Biochemist: The target is a peptide chain release factor N(5)-glutamine methyltransferase from Actinomycetota, and the binder is an 86-residue minibinder.

Target sequence: MKTTFHDLELETAPGRVFTPRTTTEALVDAALERIDGAPIRIADVGTGSGAIALALAVNKPEVEIWATDTSEDAVELARANAERLGVADRVHVLRGDLLDPLPAPVDLIVANLPYLPESRHDSRYDDEPDDAVYAPGDGLDIYRRLLDACRDGKLKTGGKVLLQYDGRPYEADCWQLEDLRSELEATTAA

Starting binder sequence: SLLTPKGRKGMTKEELEKAFEEELKELQKQFNESMKKINKEFEEAMKAGSPDAYYQAYLKFEEARFTLEYKSQRAEKIFLKAVKEV

Folding the sequences together gives this model.
Amino acid sequence: MKTTFHDLELETAPGRVFTPRTTTEALVDAALERIDGAPIRIADVGTGSGAIALALAVNKPEVEIWATDTSEDAVELARANAERLGVADRVHVLRGDLLDPLPAPVDLIVANLPYLPESRHDSRYDDEPDDAVYAPGDGLDIYRRLLDACRDGKLKTGGKVLLQYDGRPYEADCWQLEDLRSELEATTAA
Amino acid sequence: SLLTPKGRKGMTKEELEKAFEEELKELQKQFNESMKKINKEFEEAMKAGSPDAYYQAYLKFEEARFTLEYKSQRAEKIFLKAVKEV
């Protein structure tokens, strides 16, 4: 099955791998604004079909991307899409938890990870795998673990983290942030 | 799409204008198709008297509206840049 994402045609696997949404194209745009022509290493965490990683690689020849996902279905799909788009030499799809598979620190982390609390059903995602949409507790524990990994040396000094939240890109300062919930709610309340 | 670099290569200003108008028409068509399903969900929620079902339809409406607005604005930015470079 196919979709158009950021002017790319991507293979999709509805029901097995999260289908990329238009709100995620805005996250790609935010990431593109931070790429200035110098070689740059990027992590796409929770890559799914590879949508973010592939859009970045096609648009910017100077990027090298490590795209991670815990789902073997996602990894296989993202690799197939990278080969079809001719960027498999610069988009390295790795199976693993968050940043664990990364061989070295990166300059930029981009992530659209599950952040809806399991208690808050959202029928827009009824056709998606639950573990691609919902997260335990208040919904933010996966993002908190990502930010911990950034602080633990997977993000280079001065590096940036861009998250998808409530349909919008959010730049996190993993070294200064005290309370992710409060920060995200203040940003989206506007 | 017609607004990719490959798709717009060698176009005149008039061809770019037509391609932009066609892109906007296609985006509107996609929105209208989405709204057929969404409006049915609103009607079913009101018939059932269910505020939660109504809110679920509203979330789908907001996503469809964002998609139309975002893609229309992006198409316009691409068009204006391309015309300037002709």

Where do they meet?

Structural biologist: The target's site combines helical residues T22, T23, E25, A26 and D29 with loop residues H6, D7, R21 and H121 through R124. The binder's second helix lies across them. Every structure and outcome here is a computational estimate, with nothing measured.

Biochemist: The first candidate makes the binder substitutions S1L and Y70L. What happens?

Structural biologist: Loop residue S1 has no lasting target contact, while Y70 rests against target T22, E25 and A26 and hydrogen-bonds to D29. The pair is predicted to destabilize the complex. L70 still touches E25 and A26 but loses T22 and D29, and binder E63 switches its salt bridge from target R21 to R124. The missing hydroxyl may contribute, though neither substitution is isolated. The starting design remains our baseline.

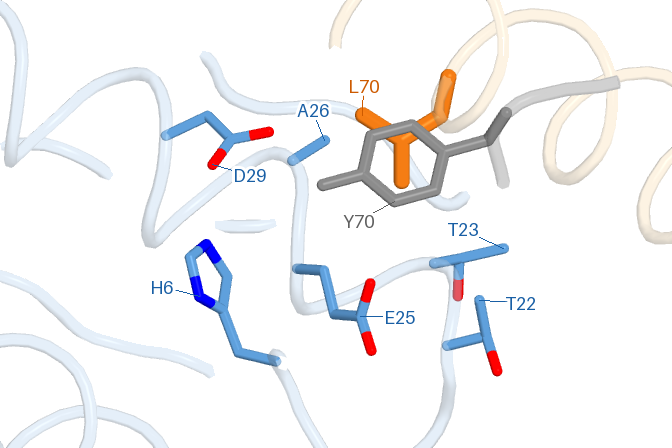
Y70L near target T22, E25, A26 and D29, with the old side chain gray, the new one orange and target residues blue. Dashes in these pictures mark polar contacts in a single prediction; some don't hold up in repeat predictions, and the text doesn't count them.

Biochemist: What about K60L, E63Q, Y70Q and K71Y?

Structural biologist: Besides Y70, this changes K60, which touches target S123 and R124; E63, which pairs with target R21; and K71, which touches target T22. The set is predicted to be strongly deleterious. No reliable binding arrangement emerges, perhaps because a salt bridge and the Y70 ring disappear together.

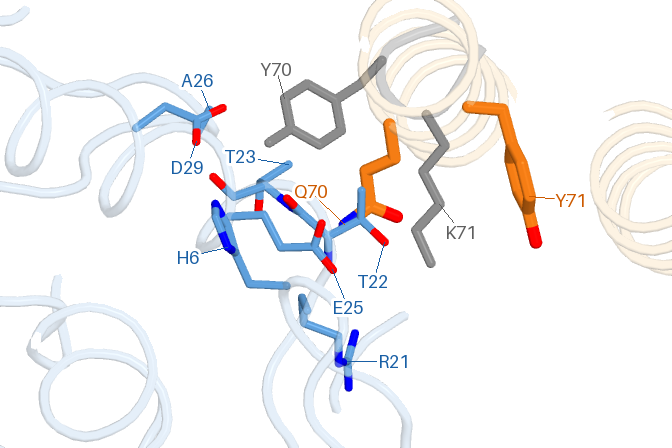
Y70Q and K71Y, overlaid on the baseline pose near target T22, E25 and D29.

Biochemist: And R65L with K71H?

Structural biologist: Both sit in the second helix, where K71 meets target T22 and R65 has no regular target partner. Together they are predicted to stabilize the complex, and both enter the baseline. H71 keeps T22 and hydrogen-bonds to target E25, while binder T67 gains a hydrogen bond to T22. The compact ring may place a donor better than flexible lysine does, but R65L could also contribute.

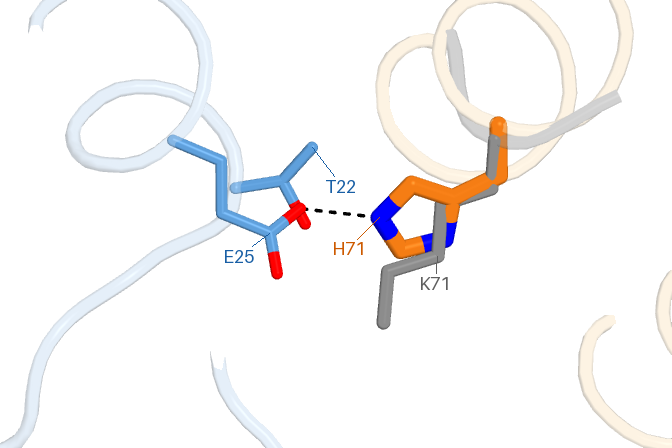
K71H beside target T22 and E25.

Biochemist: How do E63D and F66I fare?

Structural biologist: E63 pairs with target R21 and leans on R124, and F66 covers target T22 and T23. This candidate is predicted to destabilize the complex greatly, leaving its placement uncertain. Aspartate keeps the charge with less reach, and isoleucine lacks a flat face; either might matter.

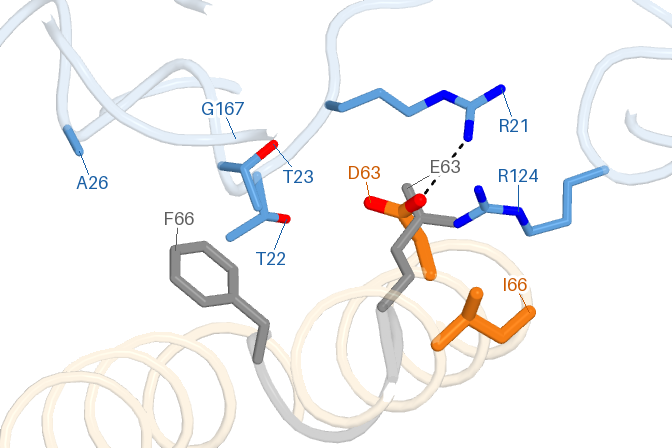
E63D and F66I near target R21, T22, T23 and R124.

Biochemist: Suppose we combine Q56S, E63D, T67S and Y70L.

Structural biologist: Q56 hydrogen-bonds to target H121 and S123, while E63, T67 and Y70 make polar contacts with target R21, T22 and D29, respectively. The combination is predicted to be highly deleterious. Its new contacts cannot be assigned, but smaller side chains all along the helix plausibly fall short of their partners.

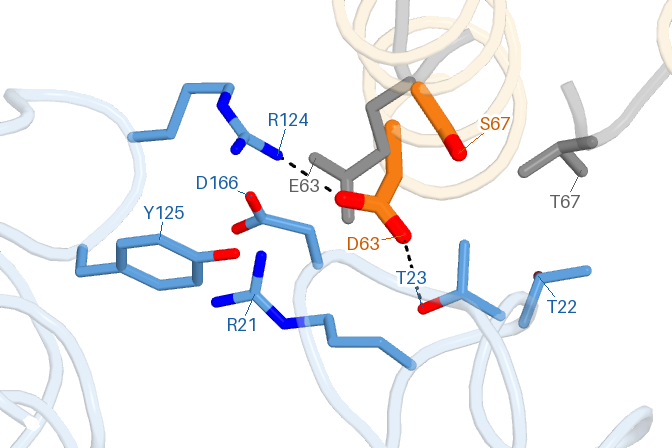
E63D and T67S near target R21, T22 and R124.

Biochemist: What does G7A do alone?

Structural biologist: Binder G7 lies in a loop, without persistent target contact. The substitution is predicted to be beneficial and joins the baseline. A7 finds no target partner either, although binder R74 now touches target H6. Alanine may restrict the loop's flexibility, but the contacts do not establish a cause.

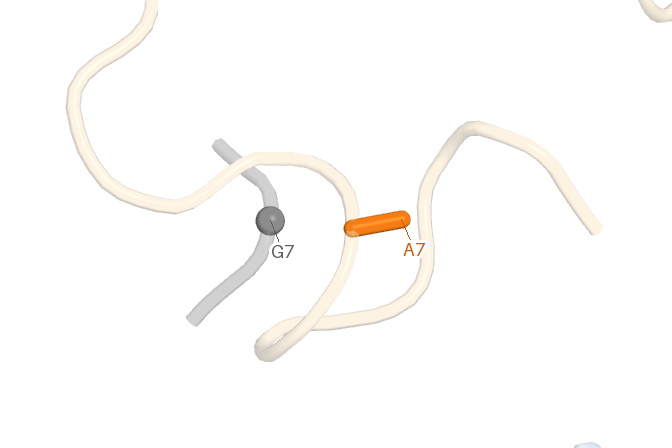
G7A in the binder, with no target residue near enough to draw.

Biochemist: And L59I, E63S, F66Y and Y70F?

Structural biologist: L59 lies against target R124, E63 pairs with target R21, and the two rings cover the target helix. These are predicted to destabilize the complex severely, with no dependable pose. S63 has no charge to offer R21 and F70 no hydroxyl for target D29, which are plausible but inseparable causes.

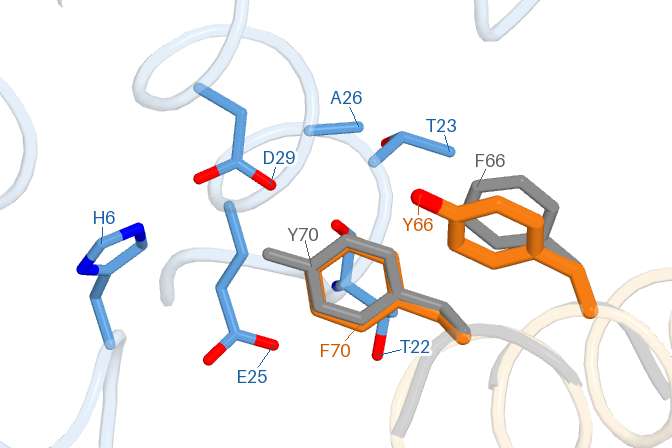
Y70F and F66Y, overlaid on the baseline pose near target T22, T23, A26 and D29.

Biochemist: What about just L59F?

Structural biologist: The leucine's partner is target R124. Replacing it is predicted to be strongly deleterious. F59 still touches R124, and binder H71 and R74 gain contacts with target E25. However, binder Q56 loses hydrogen bonds to the target's H121 backbone and S123 side chain, and binder K60 leaves S123. The bulkier ring probably shifts the helix against this loop.

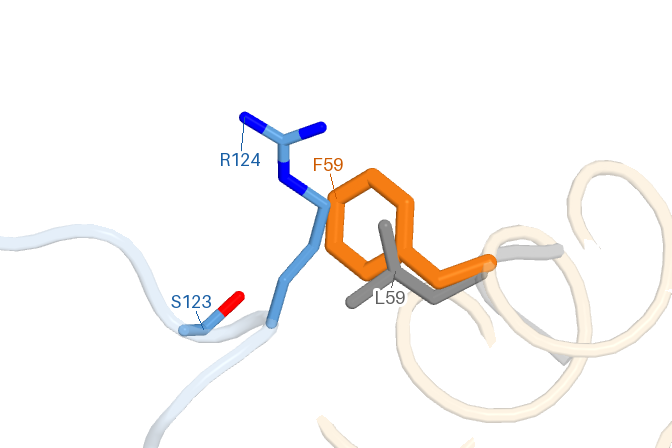
L59F near target S123 and R124, with the old binder overlaid on the new pose.

Biochemist: How about E63Y with T67L?

Structural biologist: E63 forms the salt bridge to target R21, and T67 hydrogen-bonds to target T22. The pair is predicted to destabilize the complex substantially, and the binder's position becomes unclear. Both interactions depend on groups now missing, and the larger replacements may also crowd the site.

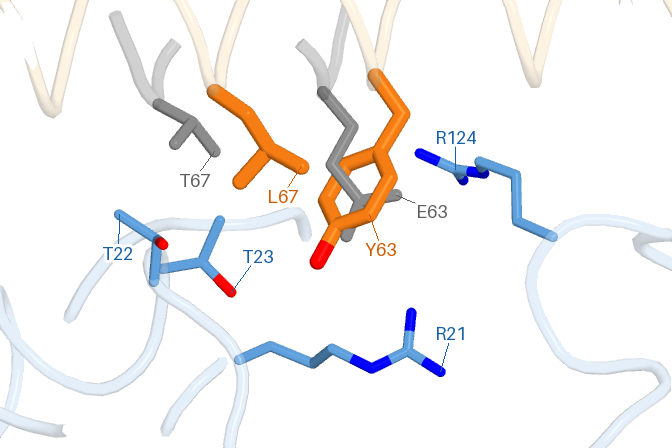
E63Y and T67L near target R21, T22, T23 and R124.

Biochemist: Take E63Q, T67S, H71K and R74Y.

Structural biologist: E63, T67 and H71 engage target R21, T22 and E25. R74 hydrogen-bonds to target H6 and forms salt bridges with D7 and D29. This candidate is predicted to be very deleterious and yields no trustworthy geometry. Removing complementary charges at binder positions 63 and 74 is a likely factor.

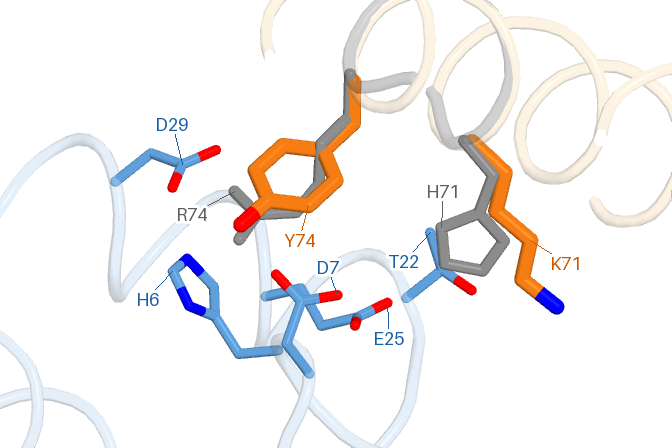
R74Y and H71K, overlaid on the baseline pose near target H6, D7, E25 and D29.

Biochemist: What follows from T67A, E69T, S72T and I78N?

Structural biologist: All are in the second helix. T67 hydrogen-bonds to target T22, I78 grazes target D7, and E69 and S72 lack consistent target contacts. The set is predicted to stabilize the complex and becomes the baseline. A67 touches T22 without the hydrogen bond, N78 only brushes D7, and binder T4 now rests against D7. That hydrogen bond appears dispensable here, but the contacts do not reveal which substitution helps.

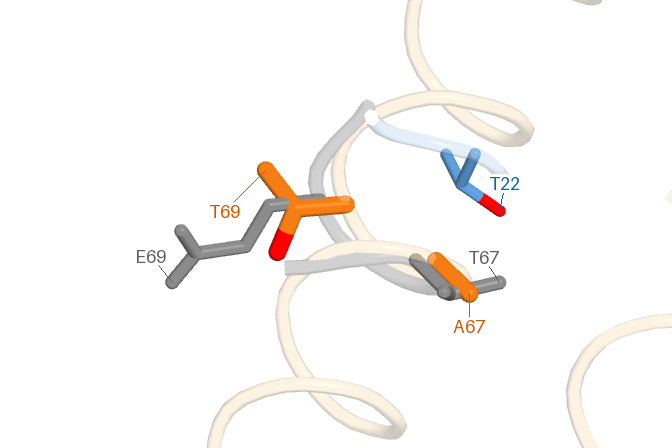
T67A and E69T, shown with target T22.

Biochemist: And H71L?

Structural biologist: H71 touches target T22 and hydrogen-bonds to E25. Leucine is predicted to be about neutral, so the baseline keeps histidine. L71 retains only T22, and binder T4 and Y70 lose some packing. Meanwhile, the binder's S1 backbone hydrogen-bonds to target D7 and binder R74 pairs with E25, possibly offsetting those losses.

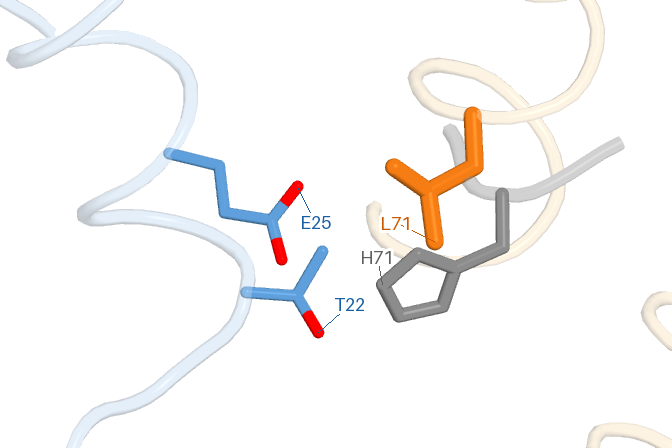
H71L beside target T22 and E25.

Biochemist: What about Q56H, L59Y, K60N and N78K?

Structural biologist: Q56, L59 and K60 hold the target loop at H121, S123 and R124, while N78 skims target D7. The candidate is predicted to destabilize the complex greatly. K78 gains a salt bridge to D7, but binder E23 also approaches that like charge. H56 keeps only its packing and backbone hydrogen bond with S123, Y59 still touches R124, and N60 disengages. A looser hold on the loop may outweigh the new bridge.

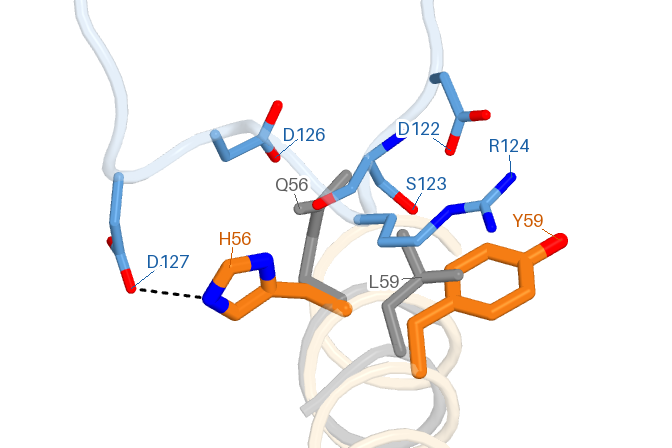
Q56H and L59Y near target D122, S123 and R124, with the old binder overlaid on the new pose.

Biochemist: How does F66H compare with the baseline?

Structural biologist: F66 sits over target T22 and T23. Histidine there is predicted to be strongly deleterious. It touches the same threonines, so the contacts alone offer no explanation. A smaller, more polar ring may suit their methyl groups less well.

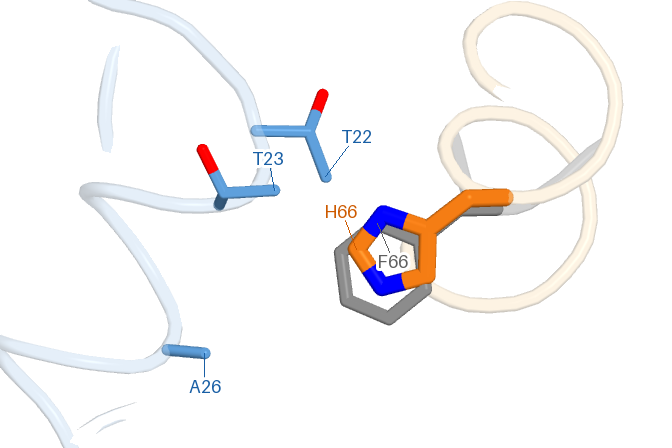
F66H near target T22, T23 and A26.

Biochemist: And F66W?

Structural biologist: This replaces the same ring over target T22 and T23, and is predicted to destabilize the complex severely. W66 keeps both and reaches target A26, so touching more is not enough. Together with F66H, this suggests a patch suited to phenylalanine's size and wholly nonpolar ring.

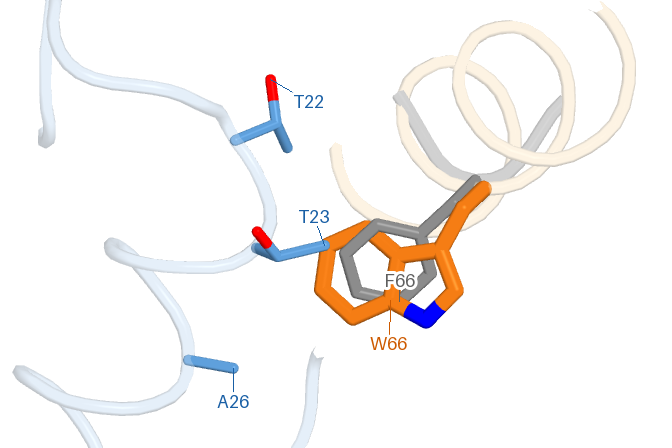
F66W near target T22, T23 and A26.

Biochemist: What of L59Y, F66H, Y70R and N78R?

Structural biologist: L59 meets target R124, F66 and Y70 cover the target helix, and N78 lies at the edge of target D7. The set is predicted to be highly deleterious, with no well-defined docking. F66H could suffice, given its effect alone, though the others may add to it.

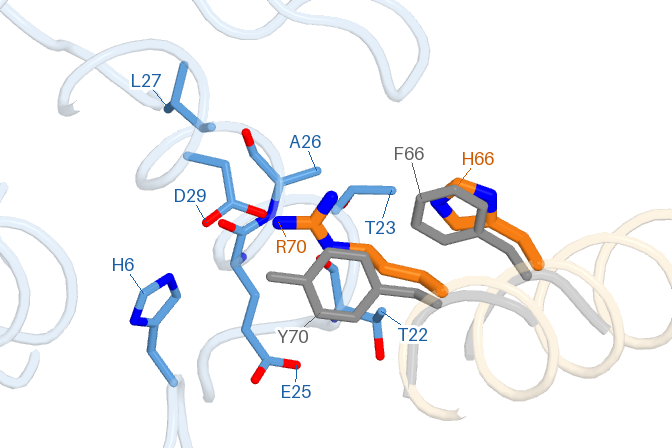
Y70R and F66H, overlaid on the baseline pose near target T22, T23, E25 and D29.

Biochemist: Which design comes out best overall?

Structural biologist: The one carrying G7A, R65L, T67A, E69T, K71H, S72T and I78N. Its interface is modelled with confidence, and relative to the start, the combination is predicted to stabilize the complex greatly.

Final binder sequence: SLLTPKARKGMTKEELEKAFEEELKELQKQFNESMKKINKEFEEAMKAGSPDAYYQAYLKFEEALFALTYHTQRAEKNFLKAVKEV

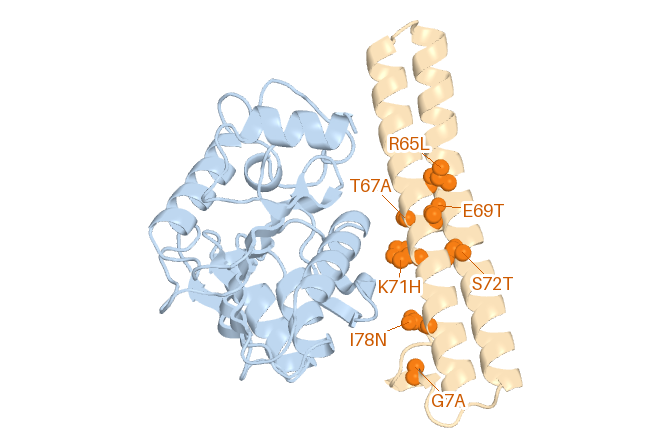
The final complex, with the target pale blue, the binder pale orange and side chains that differ from the start as orange spheres.

Biochemist: So what does this target want from a binder?

Structural biologist: The predictions favor a helix that spans the site with its main contacts intact. At one end, binder Q56 hydrogen-bonds to target H121 and S123, with a modestly sized L59 and a long K60 against target R124. In the middle, acidic E63 pairs with target R21, nonpolar F66 covers target T22 and T23, and Y70 offers a ring to the target helix and a hydroxyl to D29. At the other end, basic R74 meets target D7 and D29. Alanine fits binder position 67, position 71 accepts histidine or leucine, and alanine is favored over glycine at loop position 7.

The predictions most clearly disfavor phenylalanine at 59 and histidine or tryptophan at 66. They also argue against shortening the polar contacts at 56, 60, 63 and 70 or removing the charges at 63 and 74, although that evidence comes only from combined substitutions.